# Tuning a minibinder against a Deinococcota methyltransferase

Target methyltransferase, possibly a single domain: MPRDWDAFYRNAPEDRPPAFVVRAYGPFVPQGPVLDLAGGLGRNARYFLQRGHPVVLVERSREALRRLSGTPGLTLVALDLEGADAPQSLPQGPFAGIVMAYYVNRPLLQGLAPLLLPGGLVLVEGFSRKEALRRGKPHSPFYWEGEELLTPPPGLALRAFGEGWMEGYRVYAVYLRP

Starting minibinder, 67 residues: MKKIIKIGNLTVTLIIPDPNDPETIEALKKDGIFPIILRVKPDDPENFDPEETDKAILEILEIIFSQ

Modelled complex:
């Protein structure tokens, strides 16, 4: 049965806090636009908008996009990041920051450096394998192996890494474009 | 520098830059950066408060960033 993101977002609360990596490292994102990949209802975008960053939010759910329509400073890109057209349709930047939170796309992560300004940051966060097991979802594709994020993507350097119990078992990394 | 901090029933291990530490100085000379590495382990995984974890860890990180 296909996942119904529109039904999920129809009932999702609007006031969810930003991801931990955004709360901890968002203040270090330099001035400039931020790309929010698979941004959902914009909980991370809202953090950056409130700090004066324009945000480009990529999301495939029509309901999420509808709820975000008209938000000042927010550019919405309707795009399925898993689709065949994603490479040609991806916003090209340059960006001061890129967020990949609770969305796992390893090939996309490996290619983010050219989209950043020098000094720009990638903020990654998601469930670890331990959390997938704790939730009884061992076959979920939406988790990181904790050790894999210690290796930065090409063109990026590791600025920060965290893993373990932080409101659930999760992992995050912050990468810097030198 | 490695620090081990106890917060209730959590053990927090931090690896952070230290301007007096030769490993930090060498990494900054070679790579321009020394990462902050954090690991959080519950002492009793069946008995802890998840909301207290984020708040406590953010407070620790704020102290590190203010130095």

The site centres on a target strand running through Arg159, Phe161 and Glu163. Beside it lie a loop carrying Trp165, Met166 and Glu167, and a helical patch including Phe20, Arg23, Ala24, Tyr25 and Phe28. The binder pairs its third strand with the target strand and rests its second helix on the patch.

All structures and binding effects here come from prediction, not laboratory measurement. Each step mutates the parent sequence, meaning the best binder so far.

## The paired strands and their surroundings

Given Ile33→Met, Ile37→Leu, Leu38→Ile and Asp54→Leu in step 1, the model expects much weaker binding. In the parent sequence, Ile33 touches target Arg159, Ile37 and Leu38 line the target strand, and Asp54 forms salt bridges with target Arg23 and Arg170. The variant has no reliable placement, so the cause stays unresolved.

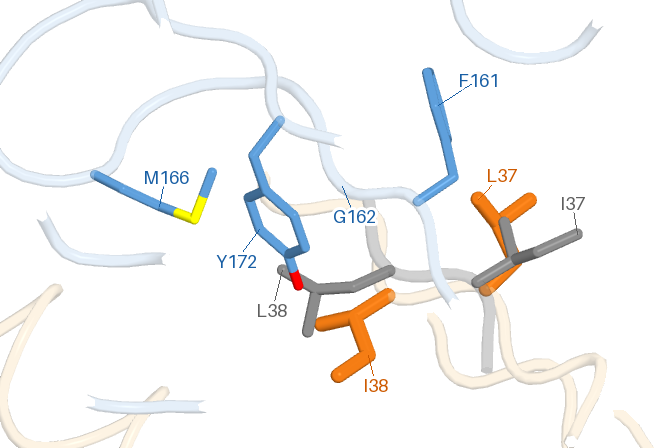
Leu38→Ile and Ile37→Leu overlaid on the parent pose near target Phe161 and Tyr172, with old side chains gray, new ones orange and target residues blue. Throughout, dashed lines are the polar contacts of just the one model drawn; the text follows the consensus of the predictions, so the two can differ.

Step 2 checks Leu38→Ile and Pro42→Ile in silico; the pair looks like a large downgrade. Ile38 keeps the backbone hydrogen bonds to target Phe161 and Glu163. Ile42 still meets target Trp165 but loses Tyr169, while binder Leu61 gains target Tyr25. Strand pairing survives, suggesting that side-chain shape matters at one or both positions.

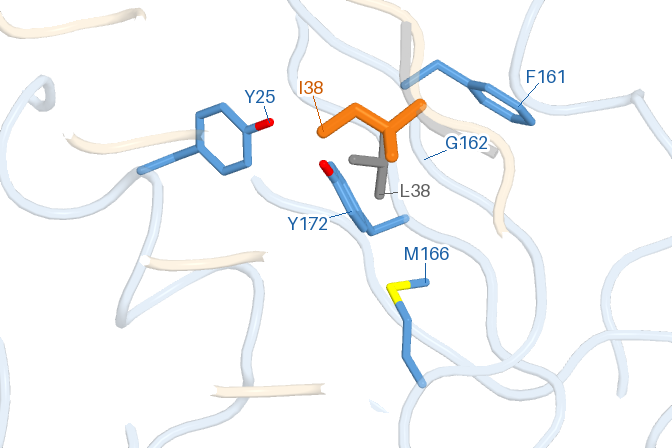
Leu38→Ile beside target Phe161, Met166 and Tyr172.

Under Ile37→Ala and Leu61→Ile in step 3, predicted affinity falls steeply. Ala37 only grazes target Phe161, where isoleucine packs. On the helix, Ile61 adds target Ala24 and Tyr25 to its Phe20 contact, and binder Phe65 reaches target Arg159. These contacts do not readily explain the drop.

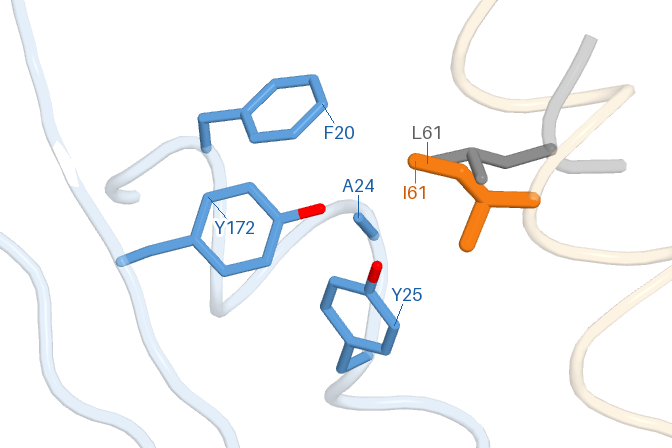
Leu61→Ile among target Phe20, Ala24 and Tyr25.

With Ile37→Val and Phe48→Met in step 4, the model expects improved binding. Val37 gives up most contact with target Phe161, so that packing appears dispensable. In the binder loop, Met48 takes over phenylalanine's contact with target Trp165. Its flexible chain may fit the indole ring better, though neither mutation is tested alone. Both carry forward.

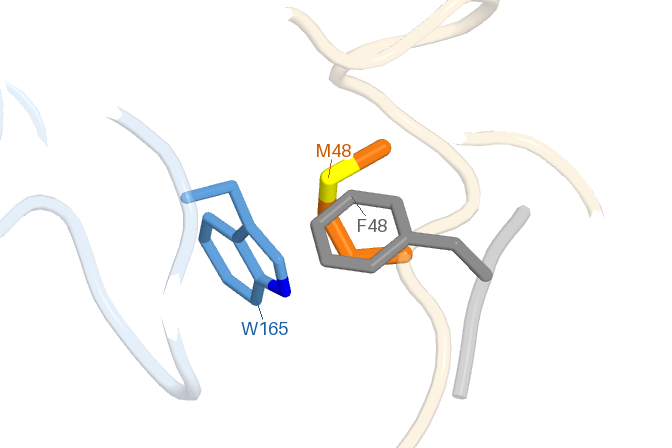
Phe48→Met against target Trp165.

## The target loop and helical patch

Checked in silico, step 5's Pro42→Trp, Asp49→Ile, Asp54→Tyr and Phe65→Met look like a major setback. In the parent sequence, Pro42 and, marginally, Asp49 touch target Trp165, while Asp54 and Phe65 face the helical patch. Large rings at 42 and 54 could crowd the interface, but no dependable pose emerges to show it.

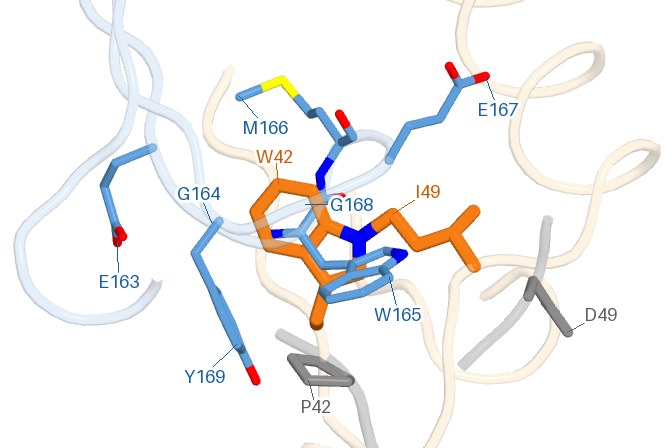
Pro42→Trp and Asp49→Ile overlaid on the parent pose near target Trp165, Glu167 and Tyr169.

Under Ile33→Val, Ile36→Tyr, Pro50→Ser and Asp54→Thr in step 6, computed affinity goes up. Asp54 pairs with target Arg23 but also sits near the like-charged Glu167. Neutral Thr54 gives up the salt bridge and hydrogen-bonds to that glutamate, plausibly relieving repulsion. Tyr36 keeps its backbone bonds and adds packing against target Arg159. Val33 retains target Arg159 but loses Leu176, and position 50 remains peripheral. The credit belongs to the set, and all four enter the parent sequence.

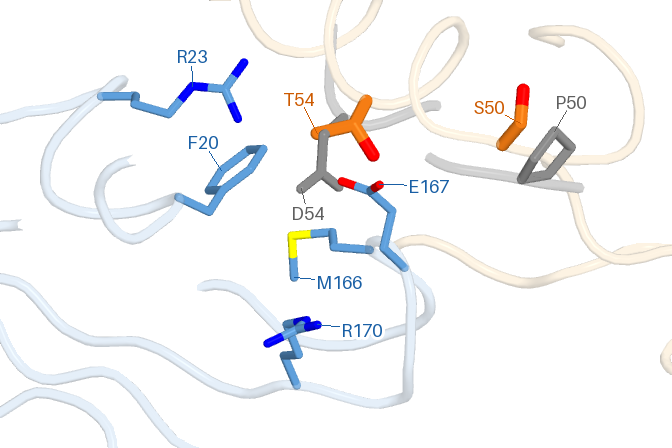
Asp54→Thr and Pro50→Ser near target Phe20, Arg23 and Glu167.

Given Leu10→Tyr, Arg39→Tyr, Met48→Ile and Ile57→Arg in step 7, expected binding is greatly diminished. The model cannot settle on a complex. Tyr39 cannot reproduce arginine's salt bridges to target Glu147 and Glu163, and Arg57 puts charge where isoleucine meets target Phe20. Either could hurt, as could reshaping positions 10 and 48 against target Trp165.

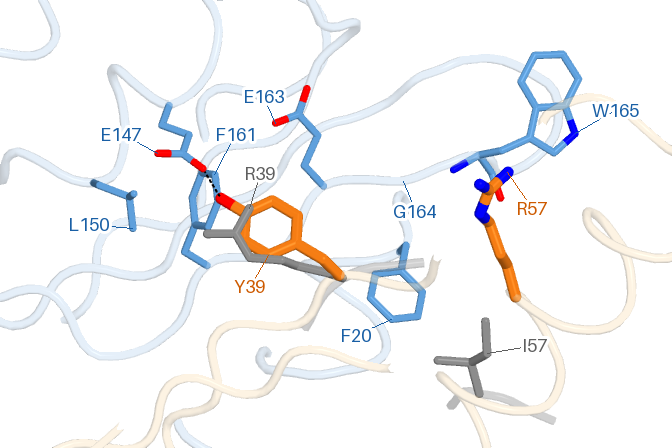
Arg39→Tyr and Ile57→Arg with target Phe20, Glu147 and Glu163.

Step 8 checks Lys30→Arg, Glu51→His, Glu62→Lys and Phe65→Leu in silico; the set looks like an upgrade. His51 replaces a negative charge near target Glu167 with a hydrogen bond and packing, again suggesting relief of repulsion. Leu65 keeps target Tyr25 and Phe28 and adds Ala24. Lys62 only brushes target Arg23, and position 30 still makes no stable contact.

Nearby, binder Thr54 gains target Met166 and shifts its hydrogen bond to the Glu167 backbone, while binder Ile57 leaves target Phe20. Individual contributions cannot be separated, and all four mutations carry forward.

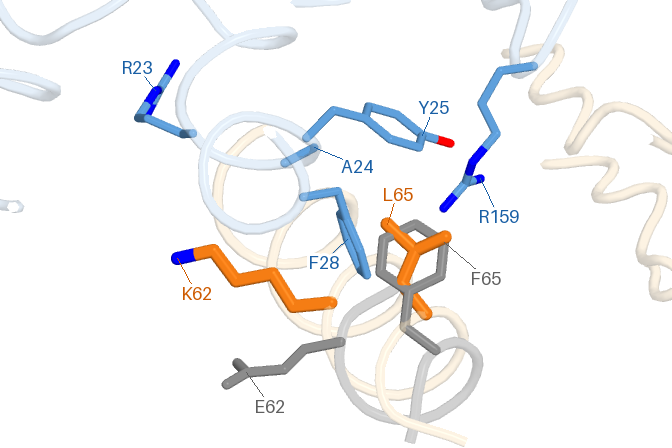
Phe65→Leu and Glu62→Lys near target Arg23, Ala24, Tyr25 and Phe28.

## Along the strand edge and its flanks

Under Val33→Trp, Pro35→Ile, Val40→Asn and Leu65→Glu in step 9, modelled affinity drops sharply. No trustworthy pose remains. Val40 packs against target Gly164 and Trp165, and Leu65 against the aromatic patch, so polar replacements may be costly to bury. The loop mutations also add bulk near target Leu158 and Arg159.

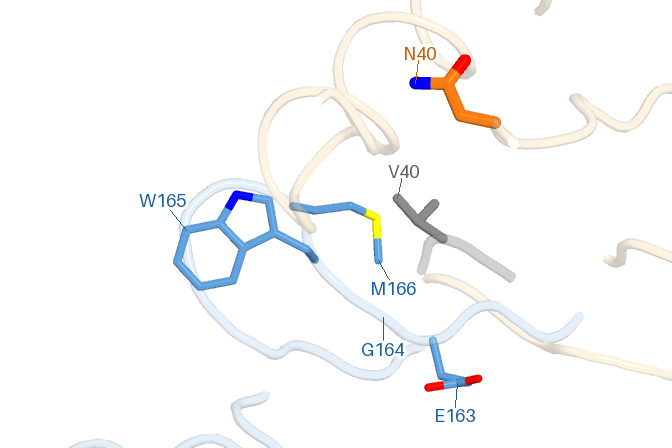
Val40→Asn overlaid on the parent pose beside target Gly164 and Trp165.

Given Pro35→Met and Leu38→Met in step 10, the model expects weaker binding. Met35 adds target Arg159 to its Leu158 contact, while binder Val33 loses that arginine. Met38 keeps the backbone bonds and the packing against target Phe20 and Tyr172, and adds Met166. The cost of ordering two flexible residues may outweigh their extra reach. The parent sequence stands.

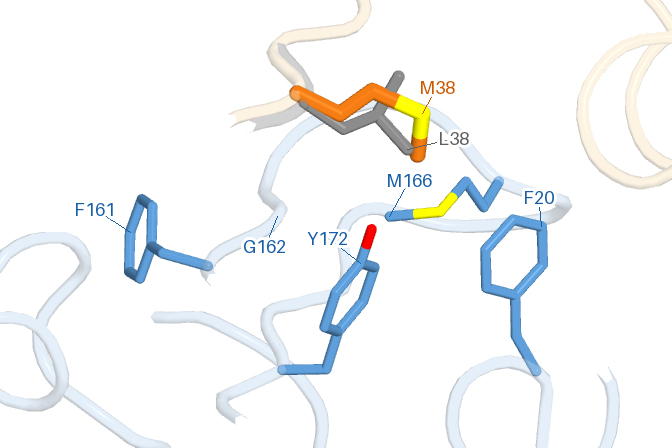
Leu38→Met among target Phe20, Met166 and Tyr172.

Checked in silico, step 11's Leu10→Gln, Val40→Lys, Met48→Ile and Leu58→Met look like a severe downgrade. Leu10, Val40 and Met48 all pack around target Trp165, while Leu58 rests on target Phe20, Arg23 and Ala24. An amide and a charge may spoil the tryptophan's nonpolar surroundings, though the variant's placement is too uncertain to tell.

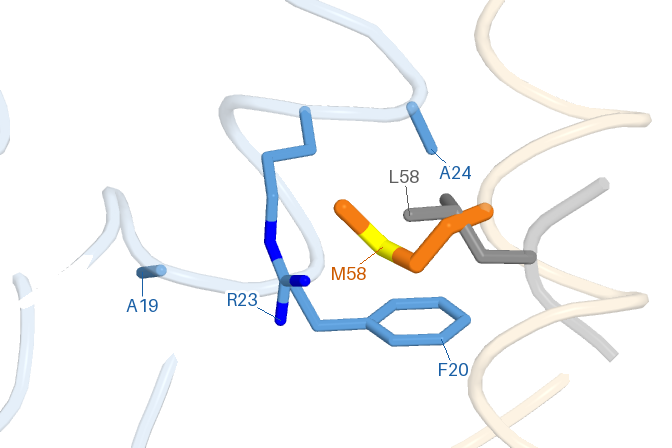
Leu58→Met overlaid on the parent pose near target Phe20, Arg23 and Ala24.

Under Leu10→Arg, Val33→Ile, Tyr36→Phe and Leu38→Val in step 12, predicted affinity is far lower. No convincing complex forms. Arg10 replaces a nonpolar neighbour of target Trp165, and the shorter Val38 may not reach target Phe20 and Tyr172. The mutations at 33 and 36, beside target Arg159, are chemically milder but may also contribute.

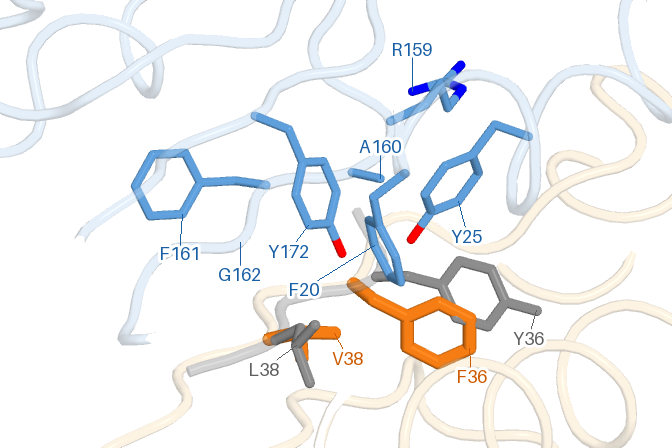
Leu38→Val and Tyr36→Phe with target Phe20, Arg159 and Tyr172.

With Asp31→Trp, Tyr36→Ile, Asp49→Ile and Leu58→Asp in step 13, the model expects much poorer binding. The parent's Asp31 and Asp49 hardly reach the target. Likelier liabilities are losing the tyrosine ring beside target Arg159 and placing a carboxylate against target Phe20, but the new contacts cannot be reliably assigned.

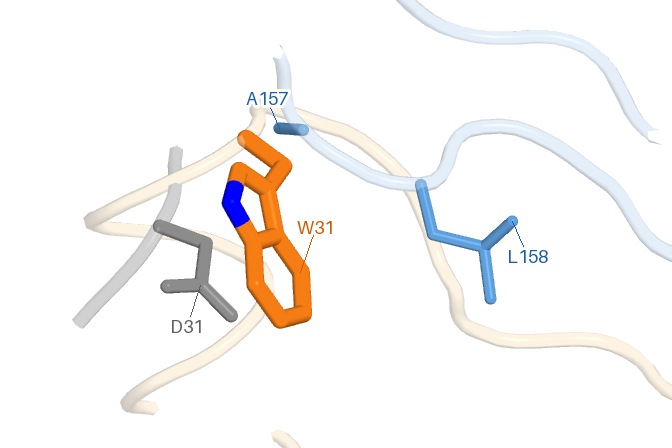
Asp31→Trp overlaid on the parent pose beside target Ala157 and Leu158.

Step 14 checks Phe34→Asp, Tyr36→His, Arg39→Lys and Leu65→Lys in silico; the result looks far worse. The binder finds no well-defined position. Lys65 brings charge to a hydrophobic contact, and Lys39, although still positive, may not span target Glu147 and Glu163 as arginine does. The other two mutations alter the surroundings of target Arg159, leaving the cause open.

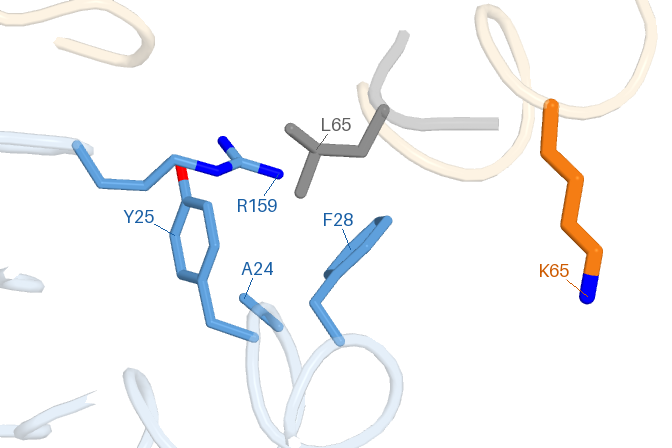
Leu65→Lys overlaid on the parent pose near target Ala24, Tyr25 and Phe28.

Under Pro42→Ile and Pro45→Ile in step 15, computed affinity falls heavily. Pro42 lies against target Trp165 and Tyr169, whereas Pro45 has no lasting target contact. The variant cannot be placed with confidence. Removing both prolines may loosen the strand end and following loop, and Pro42→Ile also features in step 2's decline.

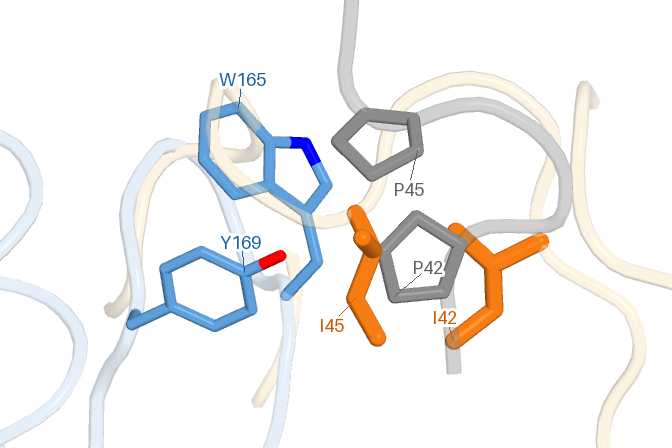
Pro42→Ile and Pro45→Ile with target Trp165 and Tyr169.

## The whole interface

The best design comes from step 8 and includes the mutations of steps 4 and 6. It is predicted to bind far better than the start, with a confidently modelled interface.

Final sequence: MKKIIKIGNLTVTLIIPDPNDPETIEALKRDGVFPYVLRVKPDDPENMDSHETTKAILEILKIILSQ

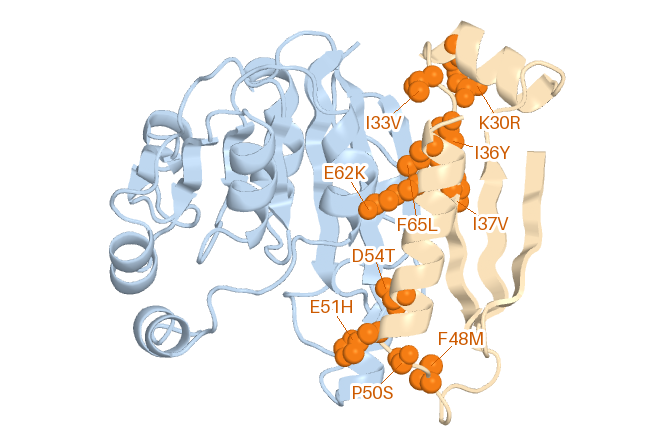
The final complex, with the target pale blue, the binder pale orange and side chains that differ from the start as orange spheres.

The predictions favor a binder strand whose positions 36, 38 and 40 hydrogen-bond to the target backbone from Arg159 to Trp165. The preferred side chains are tyrosine at 36 against target Arg159, leucine at 38 against target Phe20 and Tyr172, and arginine at 39 for target Glu147 and Glu163. Around target Trp165, they favor a nonpolar cluster of binder Leu10, Val40, Pro42 and Met48.

On the binder helix, they favor hydrogen-bonding residues such as His51 and Thr54 over acids near target Glu167, with leucines at 58, 61 and 65 covering the helical patch. They disfavor variants that put charged or polar groups at 10, 40, 58 or 65, or that replace Leu38 or Pro42, and extra contacts alone do not ensure a predicted gain. Because every step combines mutations, each preference for a single position remains an inference.